Design review of a minibinder against a bacterial tetratricopeptide repeat protein

This site asks one small protein to match several kinds of chemistry. The target, a bacterial tetratricopeptide repeat protein, presents a mostly helical surface where leucines and aromatic rings lie among glutamines, histidines and arginines. A binder has to cover the nonpolar patches without stranding their polar neighbours.

Target sequence: MVHWKVQTMSGNRHFDAGEHGKALSCYQQALWLARQQFTGWHDVDEAVAALVVAHHNLADLLVAMARPERAADLLCHIHDCLLATSQSPASPDPLRDAALRHTRSTHAELLAFLRKHGNHDGIRRCLGQCLCQTESARQLH

Starting 75-residue binder: MALTLIELSQLLREQYLRRYVRAFRERFPERADEVDPDDPESYFRAIESLSEEDLADMLDIEFDIAMALAEERAA

Predicted structure:
């Protein structure tokens, strides 16, 4: 069975070699596998990570291809999906918890993007939503 | 309203690949025979040769399709 990590590692090798077409194909294949296998997962953190890593790698590639606005949209999209999952009563508790945990990674990537590329209205909106949830968590620490 | 991860995974399976192949055929009609909606590898192989602009355009189309379906689900 082809594993999403195999496609991700292949994509990374092609990206490092400047072979952007092959890198994009590998990352889209990794995303396809992550989606196909999502509801069959035994490890909820791996299922969430597969989706997050694929979106972040596609965003990095889009930046390298001079499409930073689309990269920002992609980063916002996966961050919003994690927040929606963490708040959805239709999602099982382990998945809701994993989605919330992984917002640390997507939040960090959004901040890194802002530092490198400047303001983006979609990213500011995403960070505002995350900050509201983070304020509740920080009050508990 | 954003998609949950379950909704995201469901919307991007077989139906999305067929729509993505259709979009490829419309954008590159001279290459339409290279892609088969029932064979995902044919699509992934075909995009390897696209220019960086065309690759980014195809990715934009994929997200536009996902957003349109998310809006339909919310209605």
């Amino acid at each position: 069975m082809v594993h999403w990590k195999v496609q991700t590692m292949s994509g990374n090798r092609h990206f490092d070699a400047g072979e952007h077409g092959k890198a994009l194909s590998c990352y889209q294949q990794a995303l396809w596998l992550a989606r196909q296998q999502f509801t069959g997962w035994h490890d909820v953190d791996e299922a969430v990570a597969a989706l997050v890593v694929a979106h972040h790698n596609l965003a990095d590639l889009l930046v390298a291809m001079a499409r930073p606005e689309r990269a920002a949209d992609l980063l916002c999209h996966i961050h919003d999906c994690l927040l929606a999952t963490s708040q959805s009563p239709a999602s099982p508790d382990p998945l809701r918890d994993a989605a919330l945990r992984h917002t640390r990674s997507t939040h960090a990537e959004l901040l890194a993007f802002l530092r490198k590329h400047g303001n983006h209205d979609g990213i500011r909106r995403c960070l505002g939503q995350c900050l509201c949830q983070t304020e509740s968590a920080r009050q508990l620490h | 309203m954003a998609l949950t991860l379950i909704e995201l995974s469901q919307l991007l399976r077989e139906q999305y690949l067929r729509r993505y192949v259709r979009a490829f055929r419309e954008r590159f009609p001279e290459r339409a025979d290279e892609v088969d909606p029932d064979d995902p590898e044919s699509y992934f192989r075909a995009i390897e040769s696209l220019s960086e602009e065309d690759l980014a355009d195809m990715l934009d189309i994929e997200f536009d399709i996902a957003m349109a379906l998310a809006e339909e689900r919310a209605a």

All structures and outcomes here are computed, not measured. Each mutant is built on and compared with the current lead, initially the starting binder.

The mutant p.Glu14Met + p.Asp60Trp + p.Glu62Asp is predicted to bind more weakly. In binder helix 4, Asp60 forms salt bridges with target Arg67 and Arg70, whereas tryptophan only rests against Arg70. The lost charge pairing may outweigh a new bridge from binder Asp62 to target Arg35. Binder position 14 has no stable contact either way.

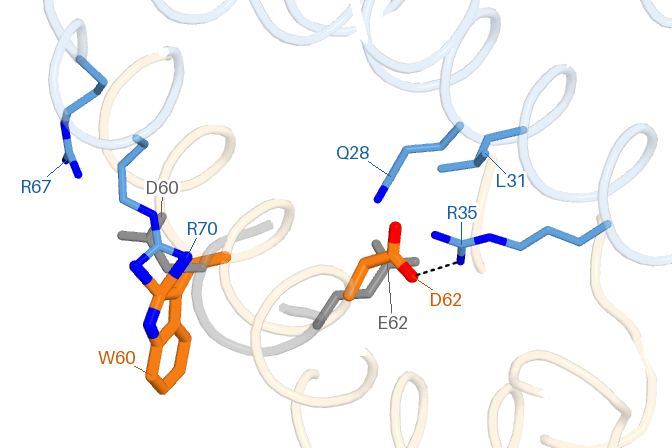
Mutations p.Asp60Trp + p.Glu62Asp near target Arg35, Arg67 and Arg70, with old side chains gray, new ones orange and target residues blue. Throughout, dashed lines are the polar contacts of just the one model drawn; the discussion ignores those that don't recur across predictions.

With p.Ser9Gln + p.Phe63His, the binder greatly underperforms in silico. Its helix 1 Ser9 ordinarily touches target Arg35 and Phe38, and its Phe63 meets target Leu74 and His77. The mutant cannot be placed reliably, so crowding by glutamine and poorer nonpolar packing by histidine remain conjectures.

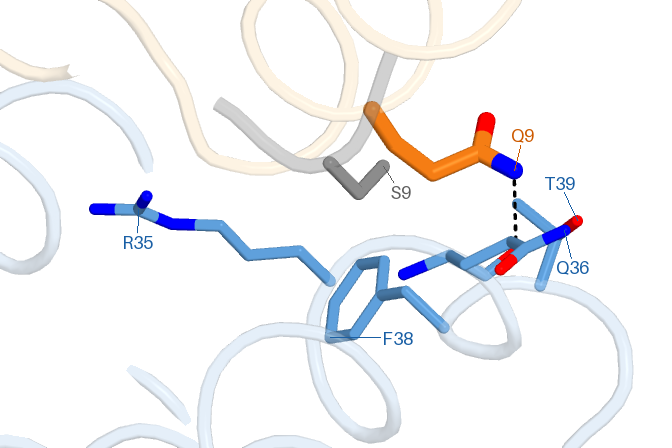
Mutation p.Ser9Gln beside target Arg35, Gln36, Phe38 and Thr39.

Alone, p.Leu5Trp is predicted to bind more weakly. Leu5, in binder helix 1, fills a largely hydrophobic pocket of target Phe38, Val48, Leu51, Cys81, Leu82 and Thr85. Tryptophan keeps the backbone hydrogen bond to Thr85 and reaches target Leu95, but loses Val48, Cys81 and Leu82. Binder Ala2 and Thr4 also lose contact, suggesting that the ring is too bulky to seat well.

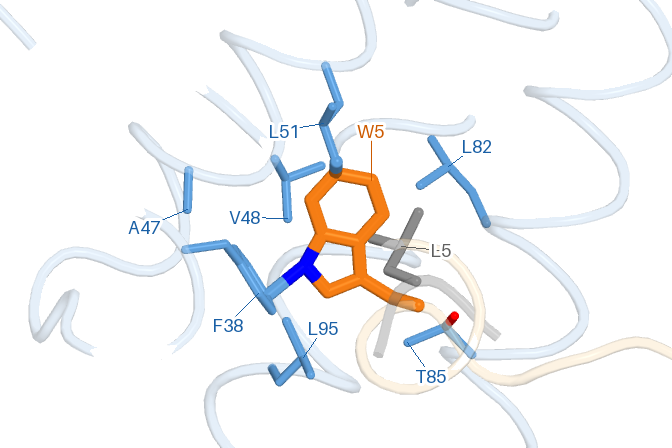
Mutation p.Leu5Trp among target Phe38, Val48, Leu51, Thr85 and Leu95.

The pair p.Leu5Val + p.Asp60Tyr underperforms in silico, with no dependable bound model. Valine may be too short for the pocket, and tyrosine lacks the charge that pairs with the target arginines. Either could be responsible.

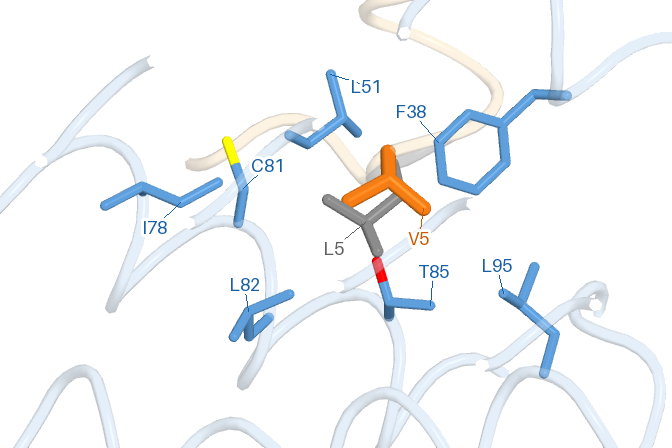
Mutation p.Leu5Val among target Phe38, Leu51, Cys81 and Leu82.

Combining p.Leu12Glu + p.Tyr20His + p.Phe44Asn gives a mutant predicted to bind far more weakly. In the current lead, loop residue Leu12 lies against target Arg35, Tyr20 grazes target Gln28, and Phe44 in helix 3 covers target Gln28, Gln29 and Trp32. All three mutations remove nonpolar surface, a plausible cost, although the mutant's placement is uncertain.

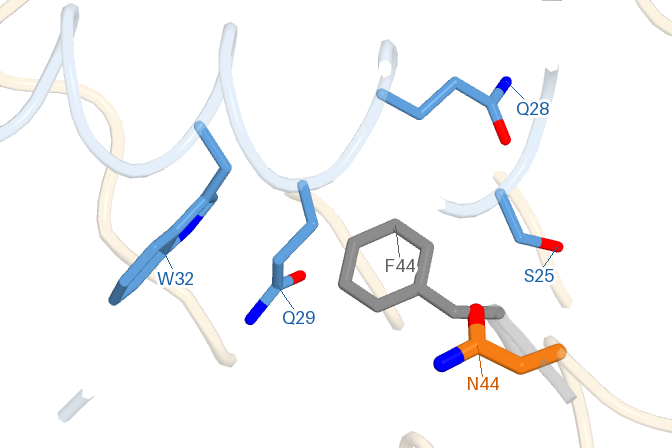
Mutation p.Phe44Asn facing target Ser25, Gln28, Gln29 and Trp32.

The mutant p.Arg13Pro + p.Glu52Asp outperforms the current lead in silico, and both mutations are carried forward. In binder helix 2, Arg13 touches target Gln36 and hydrogen-bonds to Thr39; proline instead lies against target Trp32, a common pairing of rings. In helix 4, the shorter Asp52 keeps the hydrogen bond to target His20 and adds contact with Met65. Binder Tyr16 also gains a hydrogen bond to target Arg35. Neither mutation can be credited separately.

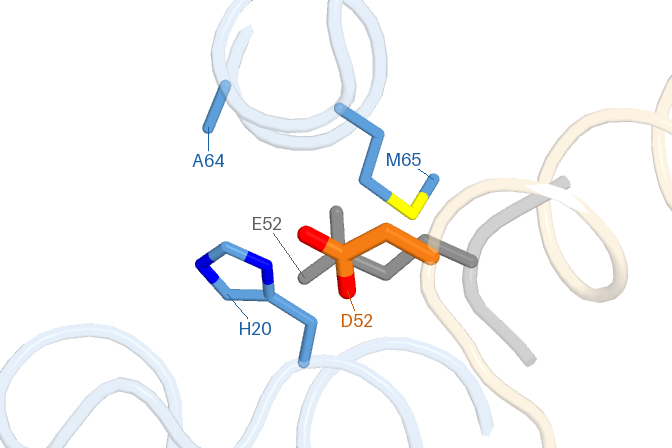
Mutation p.Glu52Asp near target His20, Ala64 and Met65.

With p.Ala2Ile, the binder is predicted to bind more weakly. This N-terminal loop position touches target Asp80 before and after, so the contacts offer no explanation.

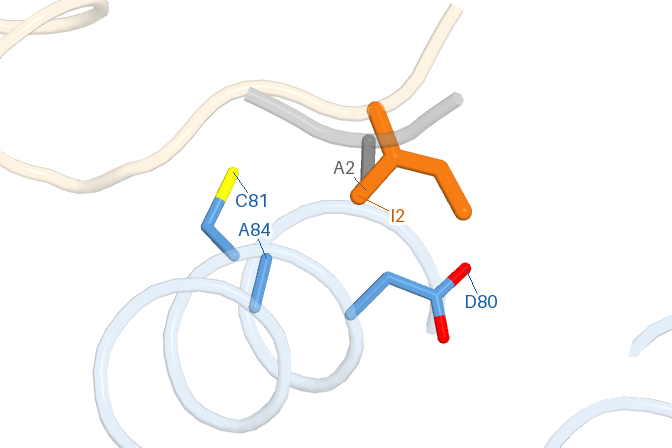
Mutation p.Ala2Ile beside target Asp80, Cys81 and Ala84.

The combination p.Ala2Pro + p.Asp57Glu underperforms in silico. Proline keeps target Asp80 and adds Ala84, but in binder helix 4 the salt bridge from Asp57 to target Arg67 dwindles to a glancing contact. Since glutamate preserves the charge, side-chain length may matter here.

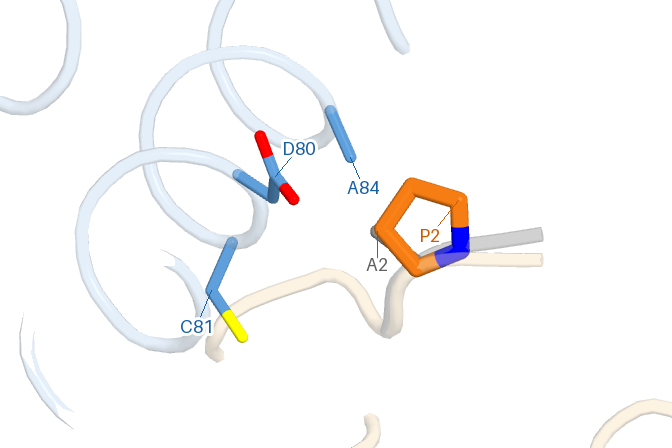
Mutation p.Ala2Pro beside target Asp80, Cys81 and Ala84.

The mutant p.Leu8Ser + p.Leu55His + p.Glu62Leu is predicted to bind much more weakly. Serine gives up the faint contacts of binder Leu8, and nearby Leu5 loses target Leu51 and Cys81. In binder helix 4, His55 gains a hydrogen bond to the target Gly21 backbone but loses target Leu24, while Leu62 cannot keep glutamate's hydrogen bond to target Gln28. The penalty may be spread across these patches.

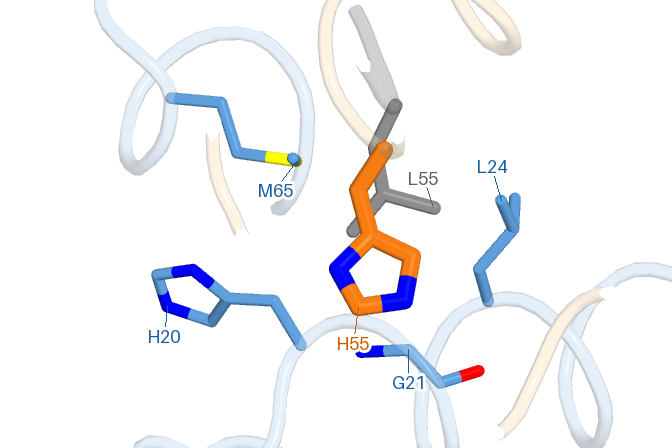
Mutation p.Leu55His among target His20, Gly21, Leu24 and Met65.

In silico, p.Leu3Glu + p.Leu5Phe + p.Phe44Ile underperforms by a wide margin. No trustworthy complex emerges. Glutamate puts charge where binder Leu3 skims target Cys81 and Ala84, phenylalanine may overfill the Leu5 pocket, and isoleucine removes the ring lying against target Gln29 and Trp32.

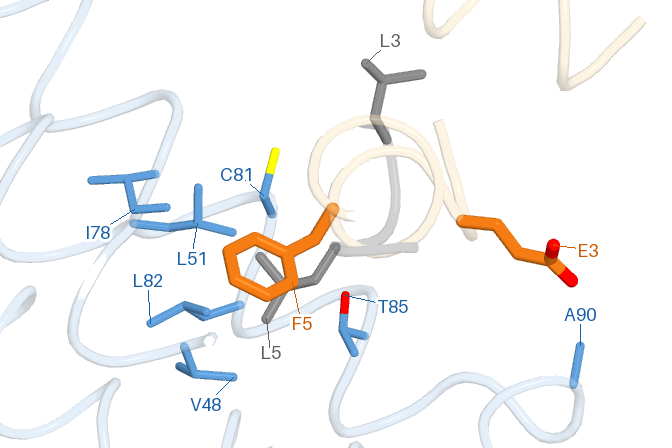
Mutations p.Leu3Glu + p.Leu5Phe near target Val48, Leu51, Cys81 and Thr85.

A binder carrying p.Leu5Ser + p.Phe44Gln + p.Glu48Ser is predicted to bind far more weakly. Its bound arrangement is unresolved. Two hydrophobic anchors become polar, and serine may lack the reach of binder Glu48, which touches target Gly21 and Lys22 and hydrogen-bonds to Ser25.

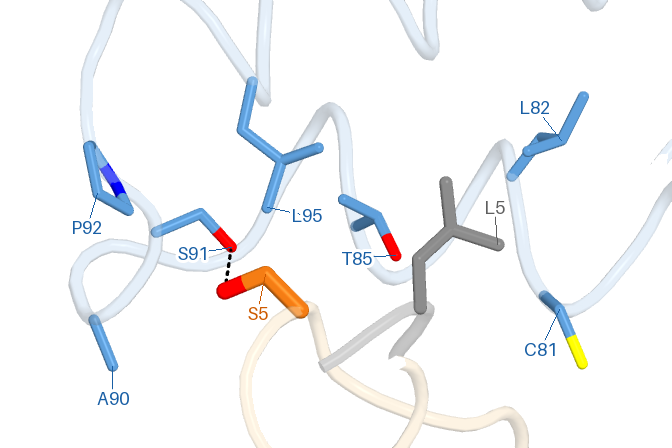
Mutation p.Leu5Ser near target Cys81, Leu82, Thr85 and Leu95.

The mutant p.Pro40Lys + p.Glu48Gln + p.Ala70Val is predicted to bind far more tightly and becomes the current lead. In binder helix 3, Lys40 abandons proline's contact with target Trp32, while neutral Gln48 retains target Lys22 and the Ser25 hydrogen bond. In helix 4, Val70 reaches target His77, which alanine does not steadily touch. Added nonpolar packing may help, but the mutations are not tested separately, and the gain comes despite binder Asp52 losing target His20.

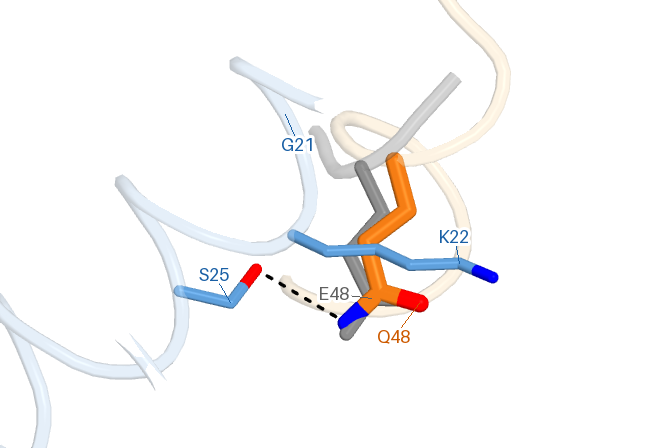
Mutation p.Glu48Gln beside target Gly21, Lys22 and Ser25.

On its own, p.Asp60Gln greatly underperforms in silico. Glutamine still touches target Arg70 and hydrogen-bonds to it, but the salt bridges to Arg67 and Arg70 disappear. This isolated change suggests that the arginines need a negative charge here, consistent with the earlier tryptophan and tyrosine mutants.

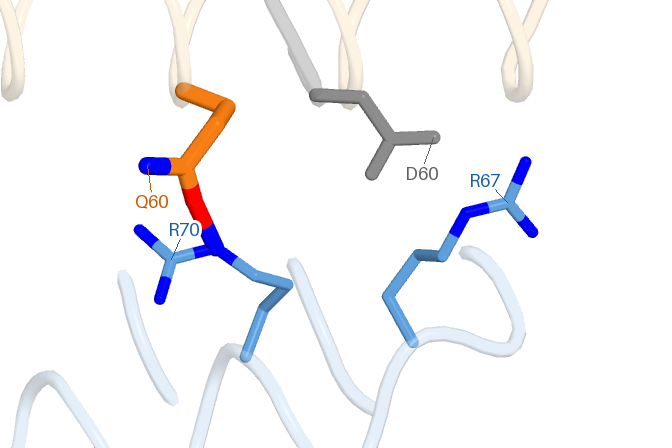
Mutation p.Asp60Gln facing target Arg67 and Arg70.

With p.Tyr16Ile + p.Lys40Pro + p.Phe44His, the binder is predicted to bind much more weakly. Its helix 2 Tyr16 lies against target Trp32 and hydrogen-bonds to Arg35, whereas isoleucine scarcely reaches either. The restored binder Pro40 makes no stable contact, and His44 keeps phenylalanine's partners with a more polar ring. Binder Val70 also loses target His77, leaving several possible causes.

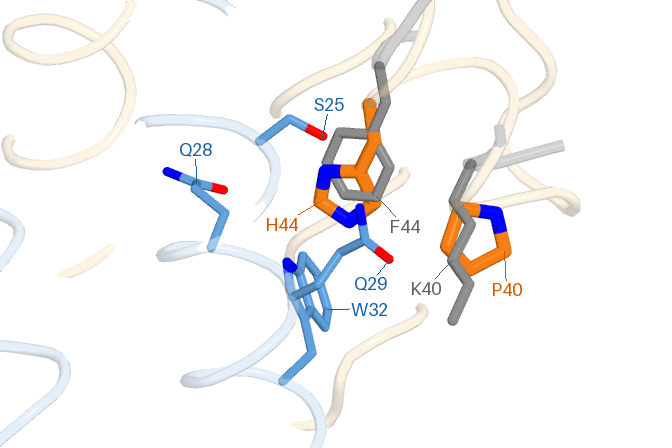
Mutations p.Lys40Pro + p.Phe44His near target Ser25, Gln28, Gln29 and Trp32.

The single mutant p.Tyr16Gln outperforms the current lead in silico and replaces it. Glutamine keeps the Arg35 hydrogen bond and Trp32 packing on the target, and adds a hydrogen bond to Trp32. Its compact amide plausibly suits these two donors better than a phenol does. Meanwhile, binder Tyr20 takes over from Glu62 in hydrogen-bonding to target Gln28.

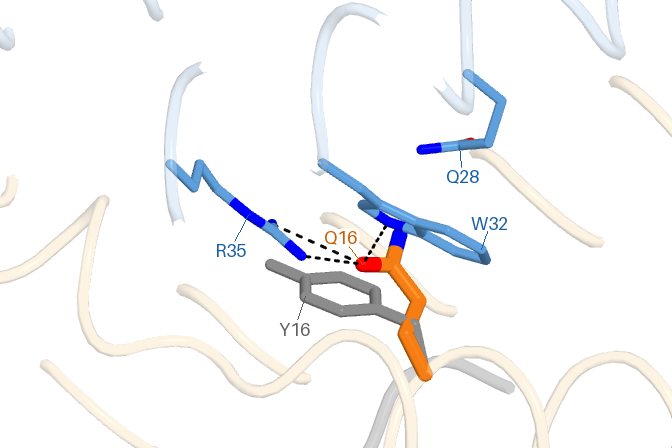
Mutation p.Tyr16Gln near target Gln28, Trp32 and Arg35.

The pair p.Ser9Ala + p.Gln16Tyr is predicted to bind more weakly. Alanine preserves serine's contacts with target Arg35 and Phe38, but the returning tyrosine merely touches Arg35, without glutamine's hydrogen bonds. Binder Tyr20 also loses target Gln28 and Trp32. Given the preceding mutant, the reversion is the likelier cause.

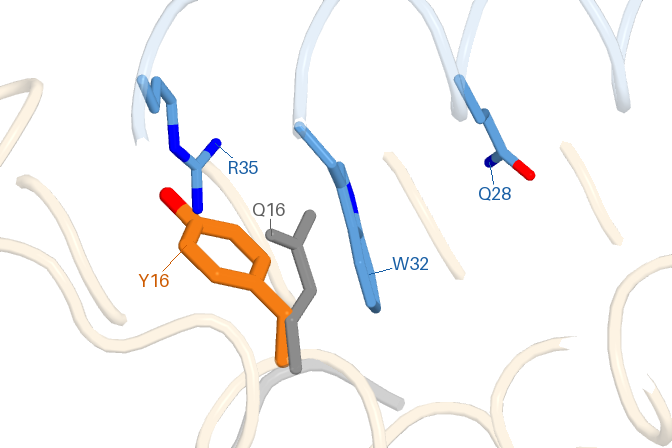
Mutation p.Gln16Tyr near target Gln28, Trp32 and Arg35.

The best design overall carries p.Arg13Pro + p.Tyr16Gln + p.Pro40Lys + p.Glu48Gln + p.Glu52Asp + p.Ala70Val. It is predicted to bind far more tightly than the starting binder, with a confidently modelled interface.

Final sequence: MALTLIELSQLLPEQQLRRYVRAFRERFPERADEVDPDDKESYFRAIQSLSDEDLADMLDIEFDIAMALVEERAA

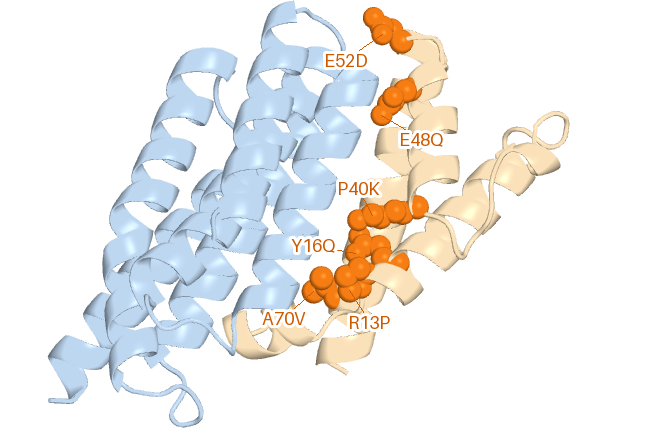
The whole final complex, with the target pale blue, the binder pale orange and side chains that differ from the start as orange spheres.

The predictions favor a binder with leucine at position 5 for the pocket around target Phe38 and Leu82, aspartate at 60 for target Arg67 and Arg70, and glutamine at 16 for target Trp32 and Arg35. Single mutations support each choice. Evidence from combined mutations is less direct, but favors keeping the binder's aromatic Phe44 and Phe63, aliphatic Leu55, short acidic Asp57 and small Ser9. Its Pro13 and Asp52 are supported as a pair, and Lys40, Gln48 and Val70 as a group.

The predictions argue against a bulky ring at binder position 5, a neutral residue at 60, or enlarging Ala2. Smaller residues at 5 and replacements for Phe44 also merit caution, although they appear only alongside other mutations.